Target, a DUF6916 family protein from Sphingorhabdus sp. (possibly one domain of it): MSDSEIPFRPMLLEEFTPLLGRVFSADCEPKAAEISLVEAYPLRENAYANRPPFMLIFHSSPEVFLVEGVYVLRCANWGPDRIAIAPIMAPANGMPGQYYQAVFS
Starting design, a 67-residue minibinder: QRILFDDFDLKVLKEFIPPQRAVSKVVLEELGLEPWSEEGIFTYAKIYKVFMKLFKEYIEEERKKRQ

Structure prediction before any mutation:
């Protein structure tokens, strides 16, 4: 698999639960951004789901701003893989900074 | 996708963040949307994206004035 083209692949929640609290690198210009995986949990299944749905929540320091989009992420031995993320409002009692969600359904 | 800005851009962006957060909160409240609901997240992402577009236009115009 070439470094410049990474196909979408199916993913499962189990890939991410061991990575909770870890820092992911998101490929972007002028240099990679760092975001931390702070939540990973299953979503309610329904009869039409193709796989068990789940949610990831990422956090970044205040100076990192990721717009909604697909990013190549890396973490230790995980990735590189493509994940779609979107910004979300910070929780009332959370760490300062930016928060992002990735939904898998 | 461009994620990081130069030092000038970051300084200006930090002045835009509190107003953007305040506007986003008011918009979600007026629409009756919970912030972390599916529709709330979708709406917030749209507001965030529009704000970043306007911010980029602002800094580009400021750079022209300084040439």
């Amino acid at each position: 698999m070439s470094d410049s083209e990474i196909p979408f692949r199916p993913m499962l929640l189990e890939e991410f639960t061991p990575l909770l609290g870890r820092v992911f690198s998101a490929d972007c210009e002028p240099k990679a951004a760092e975001i931390s995986l702070v939540e990973a949990y299953p979503l309610r299944e329904n009869a039409y789901a193709n796989r068990p749905p789940f949610m990831l929540i990422f956090h970044s320091s205040p100076e990192v701003f990721l717009v909604e989009g697909v990013y190549v992420l890396r973490c230790a031995n995980w990735g590189p893989d493509r994940i779609a993320i979107a910004p979300i409002m910070a929780p009332a009692n959370g760490m300062p900074g930016q928060y992002y969600q990735a939904v898998f359904s | 996708q461009r994620i990081l800005f130069d030092d000038f851009d970051l300084k200006v962006l930090k002045e835009f963040i509190p107003p953007q957060r305040a506007v986003s909160k008011v918009v979600l409240e007026e629409l009756g949307l919970e912030p972390w609901s599916e529709e709330g997240i979708f709406t917030y992402a749209k507001i965030y994206k529009v704000f970043m577009k306007l911010f980029k236009e602002y800094i580009e115009e400021e750079r022209k004035k300084r040439q």

Every structure and every verdict on binding below is a prediction, drawn from a scored computer model of the interface and not from an experiment.

The target's site was mostly greasy. F65, L66 and V67 formed one patch, and P87, I88, M89 and P91 another, with the acids E29 and E68 and the base K31 nearby. In the starting model, the binder's first loop (Q1 to L4) lay along E29, K31 and F65 to V67. L13 and I17 on helix 1 met F65, while R21 hydrogen-bonded to Q98 and to the backbone of G97. L28 touched M89, W36 covered I88 and P91, and Y44 and Y48 on helix 2 covered P87 and its neighbors.

Candidate 1: Q1F and Y44N

Two edits were made to the starting design, Q1F in the first loop and Y44N on helix 2. The modeled complex suggested that the pair, versus the best design so far, greatly loosened binding to the target. Q1 had touched V67, and Y44 had lain across P87, I88 and M89. The new model gave no reliable placement, so no new contacts can be read. Asparagine is small and polar, probably a poor substitute for an aromatic ring on a greasy patch, but the two edits cannot be separated. The starting design stayed the best.

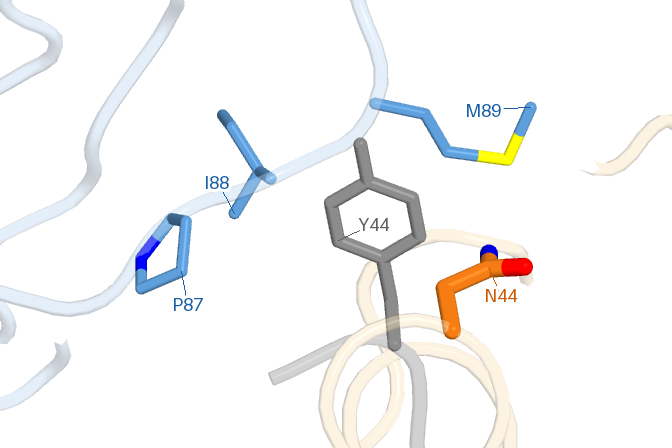
Close-up of Y44N laid onto the earlier design's pose, with the old side chain in gray, the new one in orange and the target's P87, I88 and M89 in blue. The close-ups each come from a single predicted structure, whose polar contacts are dashed; a bond that most other predictions lack is treated as absent in the text.

Candidate 2: R2P, I3E and R21K

This candidate carried R2P and I3E in the first loop and R21K on helix 1. R2P, I3E and R21K together: a far worse binder, by prediction. R2 had sat against the target's E29, I3 against F65 and L66, and R21 had bonded to Q98 and the backbone of G97. No dependable pose replaced these. I3E put a charge where a greasy side chain had met greasy residues, a likely cost, though any of the three could be to blame. The starting design was kept.

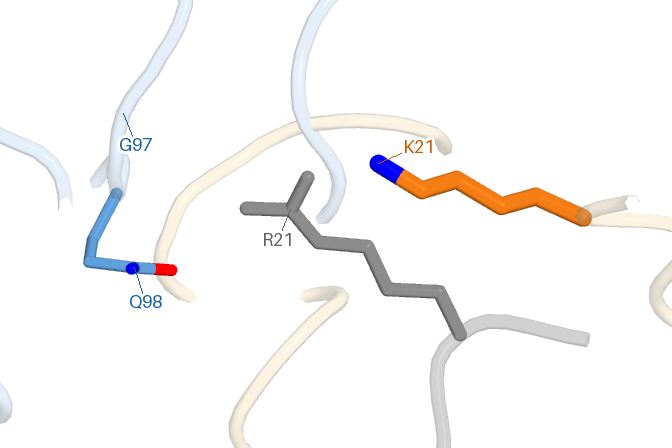
Close-up of R21K laid onto the earlier design's pose, with the target's G97 and Q98.

Candidate 3: Q1I and R2E

Both edits, Q1I and R2E, fell at the very start of the binder. Basically, the pair pushed predicted binding downward. Q1 had touched V67 and R2 had touched E29; the new pose was too uncertain to show what followed. R2E swapped a positive charge for a negative one beside the target's acidic E29, so repulsion is a plausible reason, but Q1I came with it. The starting design remained the reference.

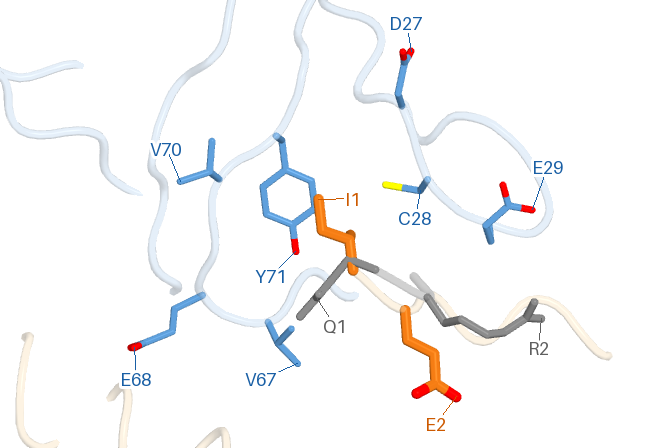
Close-up of Q1I and R2E, with the target's D27, C28, E29, V67, E68, V70 and Y71.

Candidate 4: L28F

One edit was made on helix 1, L28F. Predicted affinity for the target after L28F: improved. Both side chains met M89, but the whole pose shifted. S24 now also reached M89, and W36 gained E39 and Y99, while A45 lost P87. Phenylalanine is larger and aromatic, which probably suits the exposed side chain of M89. This design became the best so far, and F28 was carried forward.

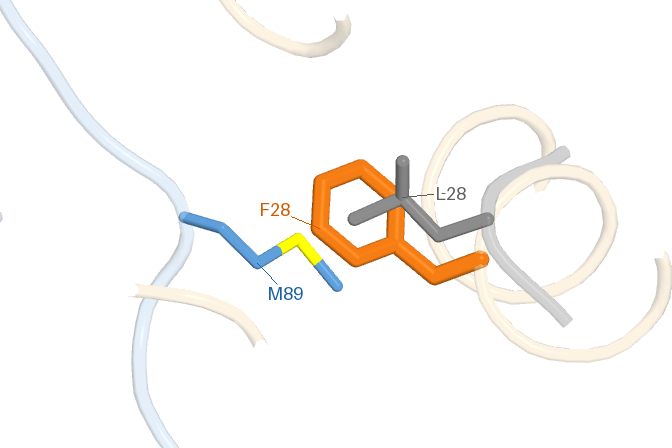
Close-up of L28F, the old binder laid onto the new pose, with the target's M89.

Candidate 5: K25F

The single edit was K25F, on helix 1. The modeled complex suggested that K25F, versus the best design so far, left binding to the target about the same. Lysine had only grazed M89, and phenylalanine did no more. With so little contact before or after, the side chain here probably mattered little. The design with F28 stayed the best.

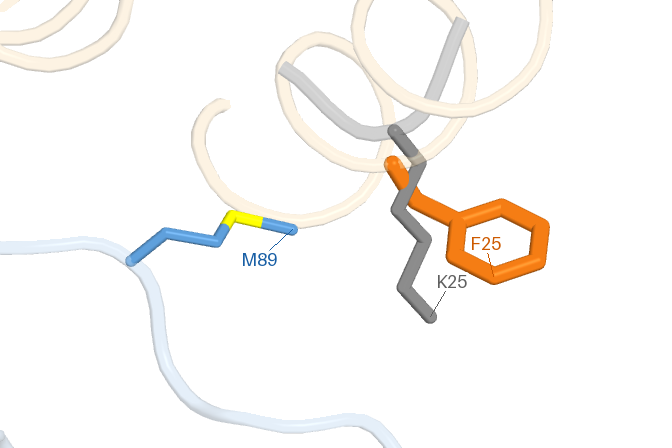
Close-up of K25F, with the target's M89.

Candidate 6: F28T

Position 28 was changed again, this time by F28T. F28T: a far worse binder, by prediction. F28 had rested on M89; with threonine the model found no pose worth trusting. Threonine is much smaller and partly polar, so it probably could not cover M89 as the ring had. F28 was retained.

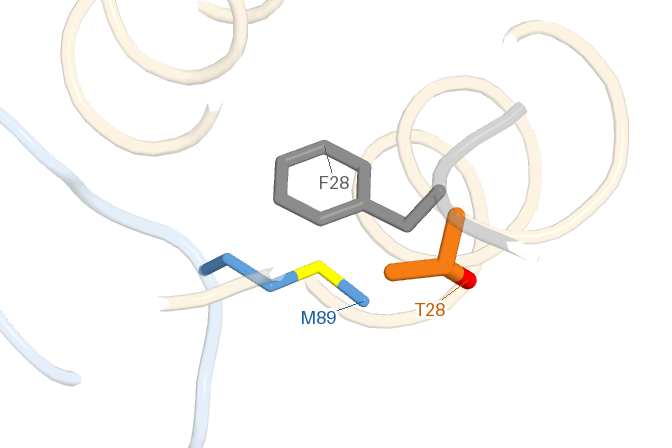
Close-up of F28T laid onto the earlier design's pose, with the target's M89.

Candidate 7: F5M and W36M

F5M and W36M replaced two aromatic side chains in loops. Basically, the two edits pushed predicted binding downward. W36 had touched E39, I57, I88, P91 and Y99 and hydrogen-bonded to the backbone of M89. M36 kept only E39, I57 and P91. F5 had brushed E29 and P30, and M5 brushed V67 instead. Elsewhere, P35 gained A90, but R21 lost its bond to the backbone of G97 and I41 lost I88. Methionine's smaller reach probably explains the thinner contact at 36, though F5M may have contributed. The best design was unchanged.

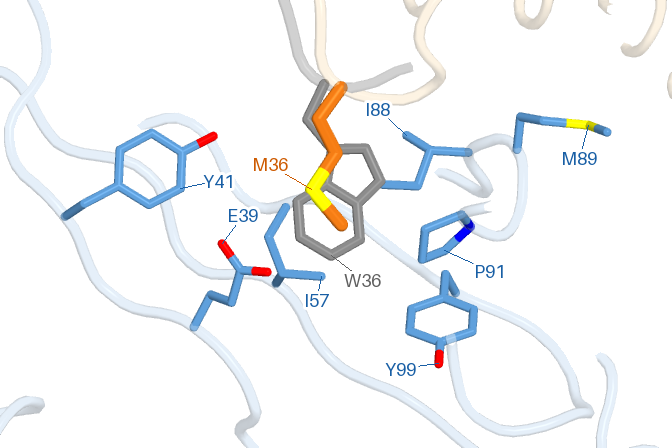
Close-up of W36M, with the target's E39, Y41, I57, I88, M89, P91 and Y99.

Candidate 8: R2P, L4N and Y44F

This candidate joined R2P and L4N in the first loop to Y44F on helix 2. Predicted affinity for the target after the three edits: greatly reduced. In the best design so far, R2 only grazed V67 and L4 had no lasting partner, whereas Y44 covered P87, I88 and M89. The new model offered no firm pose. The contacts therefore don't show which edit did the harm, and the best design stood.

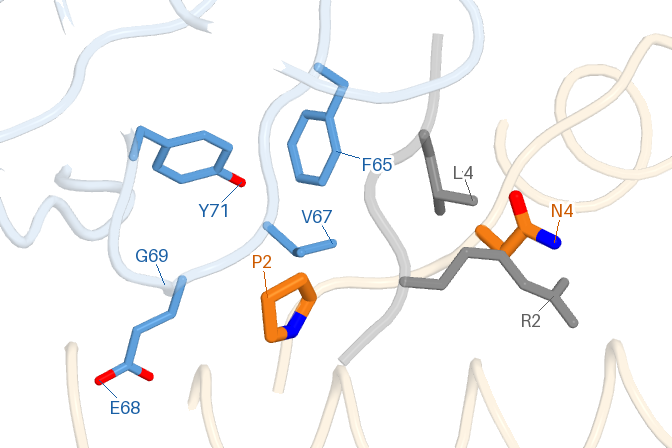
Close-up of R2P and L4N laid onto the earlier design's pose, with the target's F65, V67, E68, G69 and Y71.

Candidate 9: D6Q, Y48K and K49R

The edits were D6Q in the loop and Y48K and K49R on helix 2. The modeled complex suggested that the trio, versus the best design so far, greatly loosened binding to the target. D6 had no steady partner and K49 only skimmed E68. Y48 did more, lying on P87 and hydrogen-bonding to the backbone of E68. Lysine has no ring to lay on P87, a likely loss, but the pose was too uncertain to check and the edits came together. Nothing was carried forward.

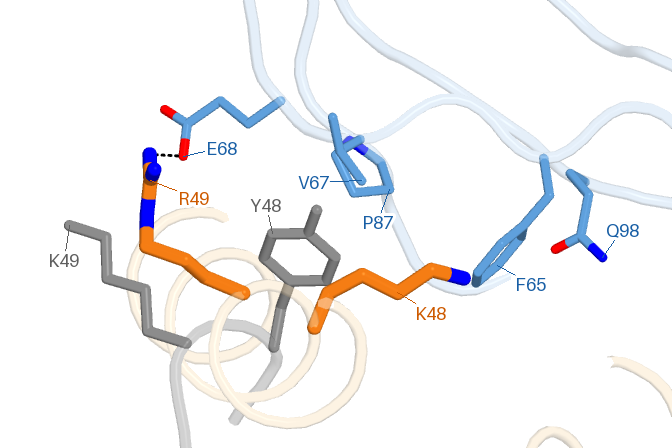
Close-up of Y48K and K49R, with the target's F65, V67, E68, P87 and Q98.

Candidate 10: Q1D and Y48F

Here Q1D was paired with Y48F. Q1D with Y48F: a worse binder, by prediction. F48 still lay on P87 and added F65, but the hydrogen bond to the backbone of E68 was gone, as expected when tyrosine's hydroxyl is removed. Q1 had lightly touched V67 and E68; D1 ended up near the target's D3, which has the same charge. Either edit could account for the drop, and the best design was kept.

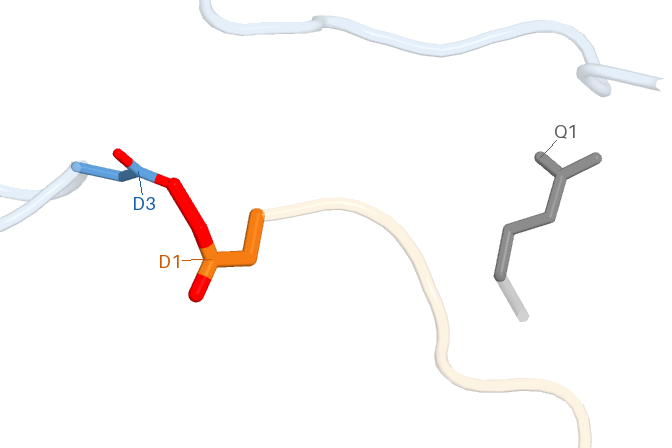
Close-up of Q1D, the old binder laid onto the new pose, with the target's D3.

Candidate 11: F28D

The one edit was F28D. Basically, F28D pushed predicted binding downward. The ring's contact with M89 vanished, and D28 found no steady partner. Q20 moved in, touching I88 and M89 and hydrogen-bonding to the backbone of I88, but R21 lost its bonds to Q98 and the backbone of G97. A charged side chain is probably a poor match for greasy M89. F28 stayed.

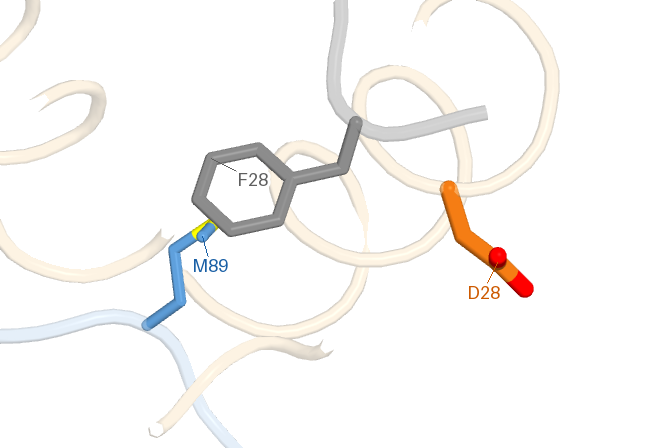
Close-up of F28D, with the target's M89.

Candidate 12: R2A and L10Q

R2A in the first loop came with L10Q on helix 1. Predicted affinity for the target after the two edits: improved. The contacts say little about why. R2 had only skimmed V67, and A2 had no steady partner; L10 had none, and Q10 just brushed P30. P35 gained A90. The gain belongs to the pair, which was carried forward as the best design so far.

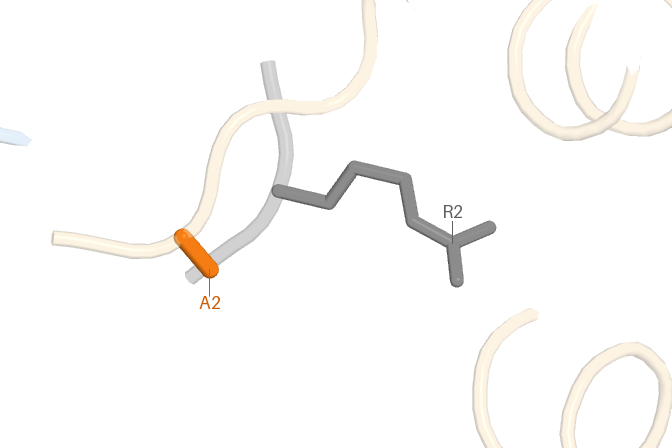
Close-up of R2A, with no target residue near enough to be drawn.

Candidate 13: Y44F

Y44F was now made alone. The modeled complex suggested that Y44F, versus the best design so far, greatly loosened binding to the target. Y44 had covered P87, I88 and M89, and no believable pose came back with phenylalanine. The edit removes only a hydroxyl, and none of the listed contacts depended on it, so the size of the drop is unexplained. Y44 was retained.

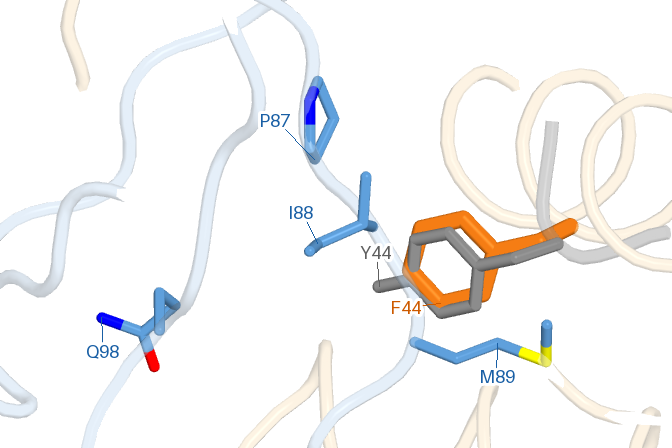
Close-up of Y44F, with the target's P87, I88, M89 and Q98.

Candidate 14: R21K

R21K was also made alone, on helix 1. R21K: a far worse binder, by prediction. In the best design so far, R21 lightly touched P62, F65, G97 and Q98; with lysine the pose could not be trusted. Both side chains are positive, so charge alone was probably not what mattered. Arginine's larger, flatter end group may have been. R21 stayed.

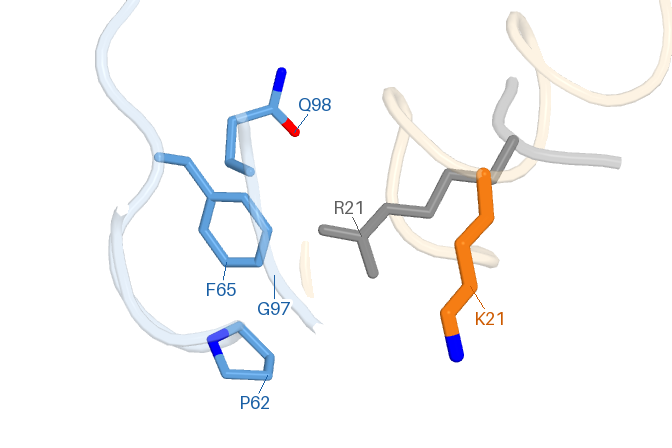
Close-up of R21K laid onto the earlier design's pose, with the target's P62, F65, G97 and Q98.

Candidate 15: Y48K

Y48K was the only edit here. Basically, Y48K pushed predicted binding sharply downward. Y48 had lain on E68 and P87 and hydrogen-bonded to the backbone of E68. No secure pose showed what lysine did instead. Losing the aromatic ring is a likely reason, and this time no other edit shared the blame. Y48 was kept.

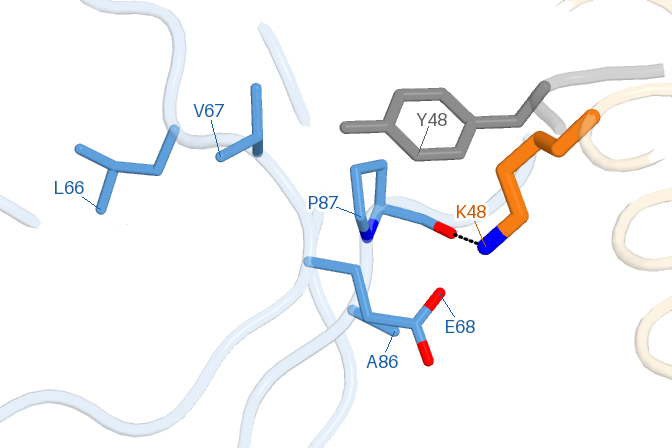
Close-up of Y48K, with the target's L66, V67, E68, A86 and P87.

Candidate 16: L4N, I17V and Q20M

Three edits came together: L4N in the first loop, and I17V and Q20M on helix 1. Predicted affinity for the target after the three: improved. V17 held the contact with F65 that I17 had made. M20 newly joined it there, where Q20 had no steady partner, and N4 grazed E29. Nearby, A2 reached V67, I3 reached C28, and Q10 hydrogen-bonded to the backbone of E29. A greasy side chain at 20 probably suits F65, but the gain belongs to all three. This became the best design so far.

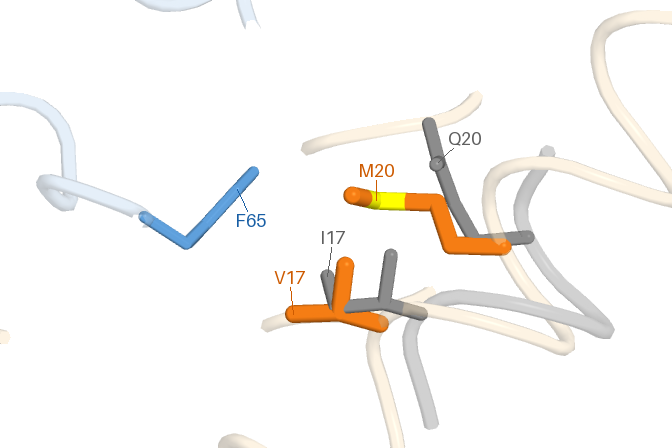
Close-up of I17V and Q20M, with the target's F65.

Candidate 17: I3Q and Y44F

I3Q in the first loop was joined by Y44F. The modeled complex suggested that the pair, versus the best design so far, left binding to the target about the same. I3 had touched C28 and Y71; Q3 touched V67 instead, and A2 lost V67. F44 kept all three of tyrosine's contacts, P87, I88 and M89. One set of loop contacts probably made up for the other. The best design did not change.

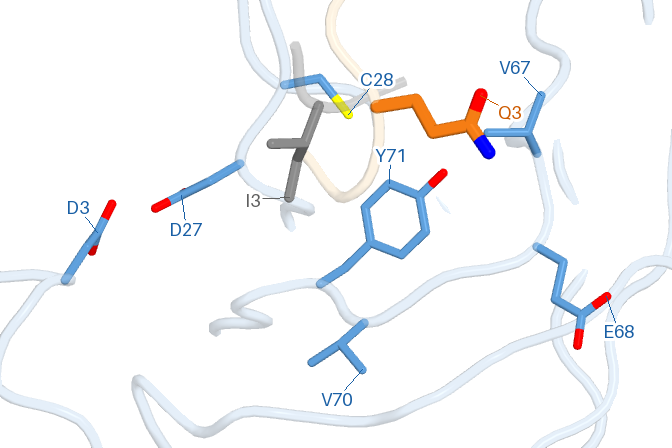
Close-up of I3Q, with the target's D3, D27, C28, V67, E68, V70 and Y71.

Candidate 18: Y44F

Y44F was made alone on the newer background. Y44F: no real change in binding, by prediction. The ring kept P87, I88 and M89. R21 gained a hydrogen bond to the backbone of G97, while I3 lost C28 and P35 lost A90. Both residues are aromatic and of similar size, which fits the even result here. It does not explain the collapse of the same edit in candidate 13. Y44 was kept.

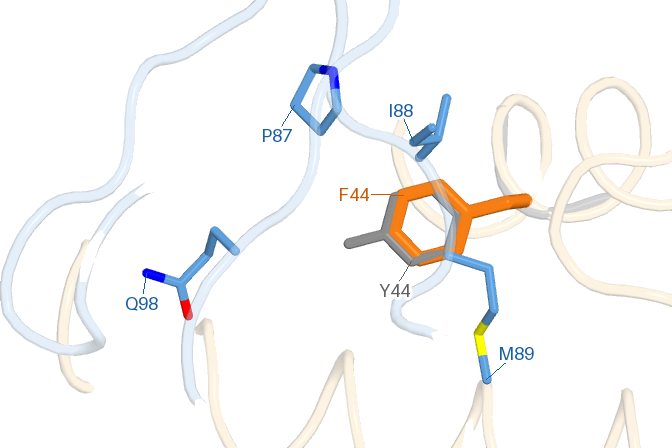
Close-up of Y44F, with the target's P87, I88, M89 and Q98.

Candidate 19: V17I, K25D and Y44V

V17I and K25D on helix 1 were combined with Y44V on helix 2. Basically, the three edits pushed predicted binding sharply downward. V17 had met F65, K25 had grazed M89, and Y44 had covered P87, I88 and M89. No solid pose remained to compare. Valine is smaller than tyrosine and has no ring, a likely loss at 44, but the edits were not tested apart. The best design was left as it was.

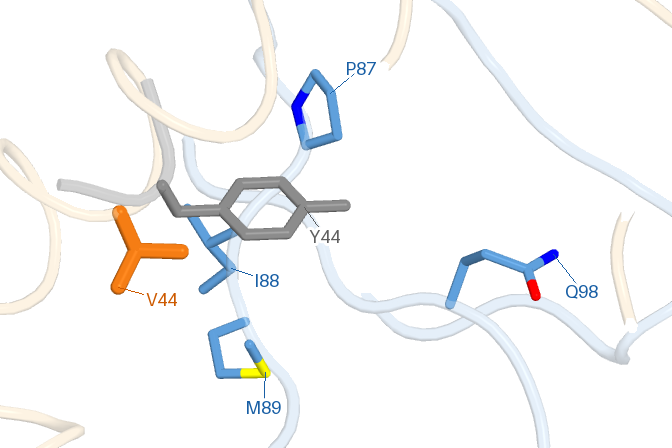
Close-up of Y44V, with the target's P87, I88, M89 and Q98.

The best design overall

The best design was candidate 16, carrying R2A, L4N, L10Q, I17V, Q20M and L28F, and it was predicted to bind far better than the start.

Final design: QAINFDDFDQKVLKEFVPPMRAVSKVVFEELGLEPWSEEGIFTYAKIYKVFMKLFKEYIEEERKKRQ

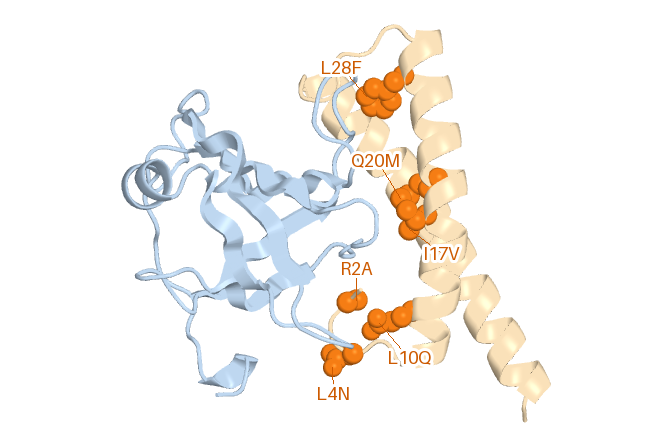
The whole final complex, with the target in pale blue, the binder in pale orange and the side chains that differ from the start as orange spheres.

What this target wants from a binder

The predictions favor aromatic side chains over the P87 to M89 patch. At 28, phenylalanine beat leucine, and threonine and aspartate both lost ground. At 44, tyrosine was safest: phenylalanine matched it only in the final background, and asparagine and valine failed in company. Y48 covered P87 and bonded to the backbone of E68; lysine alone failed there, and phenylalanine fell short alongside Q1D. W36 also looks worth keeping, though its one replacement came with F5M.

R21 should stay arginine, since lysine failed even alone. Around F65, the predictions favor greasy side chains at 13, 17 and 20, although M20 was never tested by itself. In the first loop, Q1 bonded to the backbone of K31 in the final model, and every replacement tried there sat in a losing pair. A2 was part of a winning pair, while proline and glutamate at 2 appeared only in losing groups. Position 25 tolerated phenylalanine.

What to avoid, by these predictions, is a small or charged side chain facing M89, lysine in place of Y48 or R21, and, more tentatively, negative charge near E29 or D3.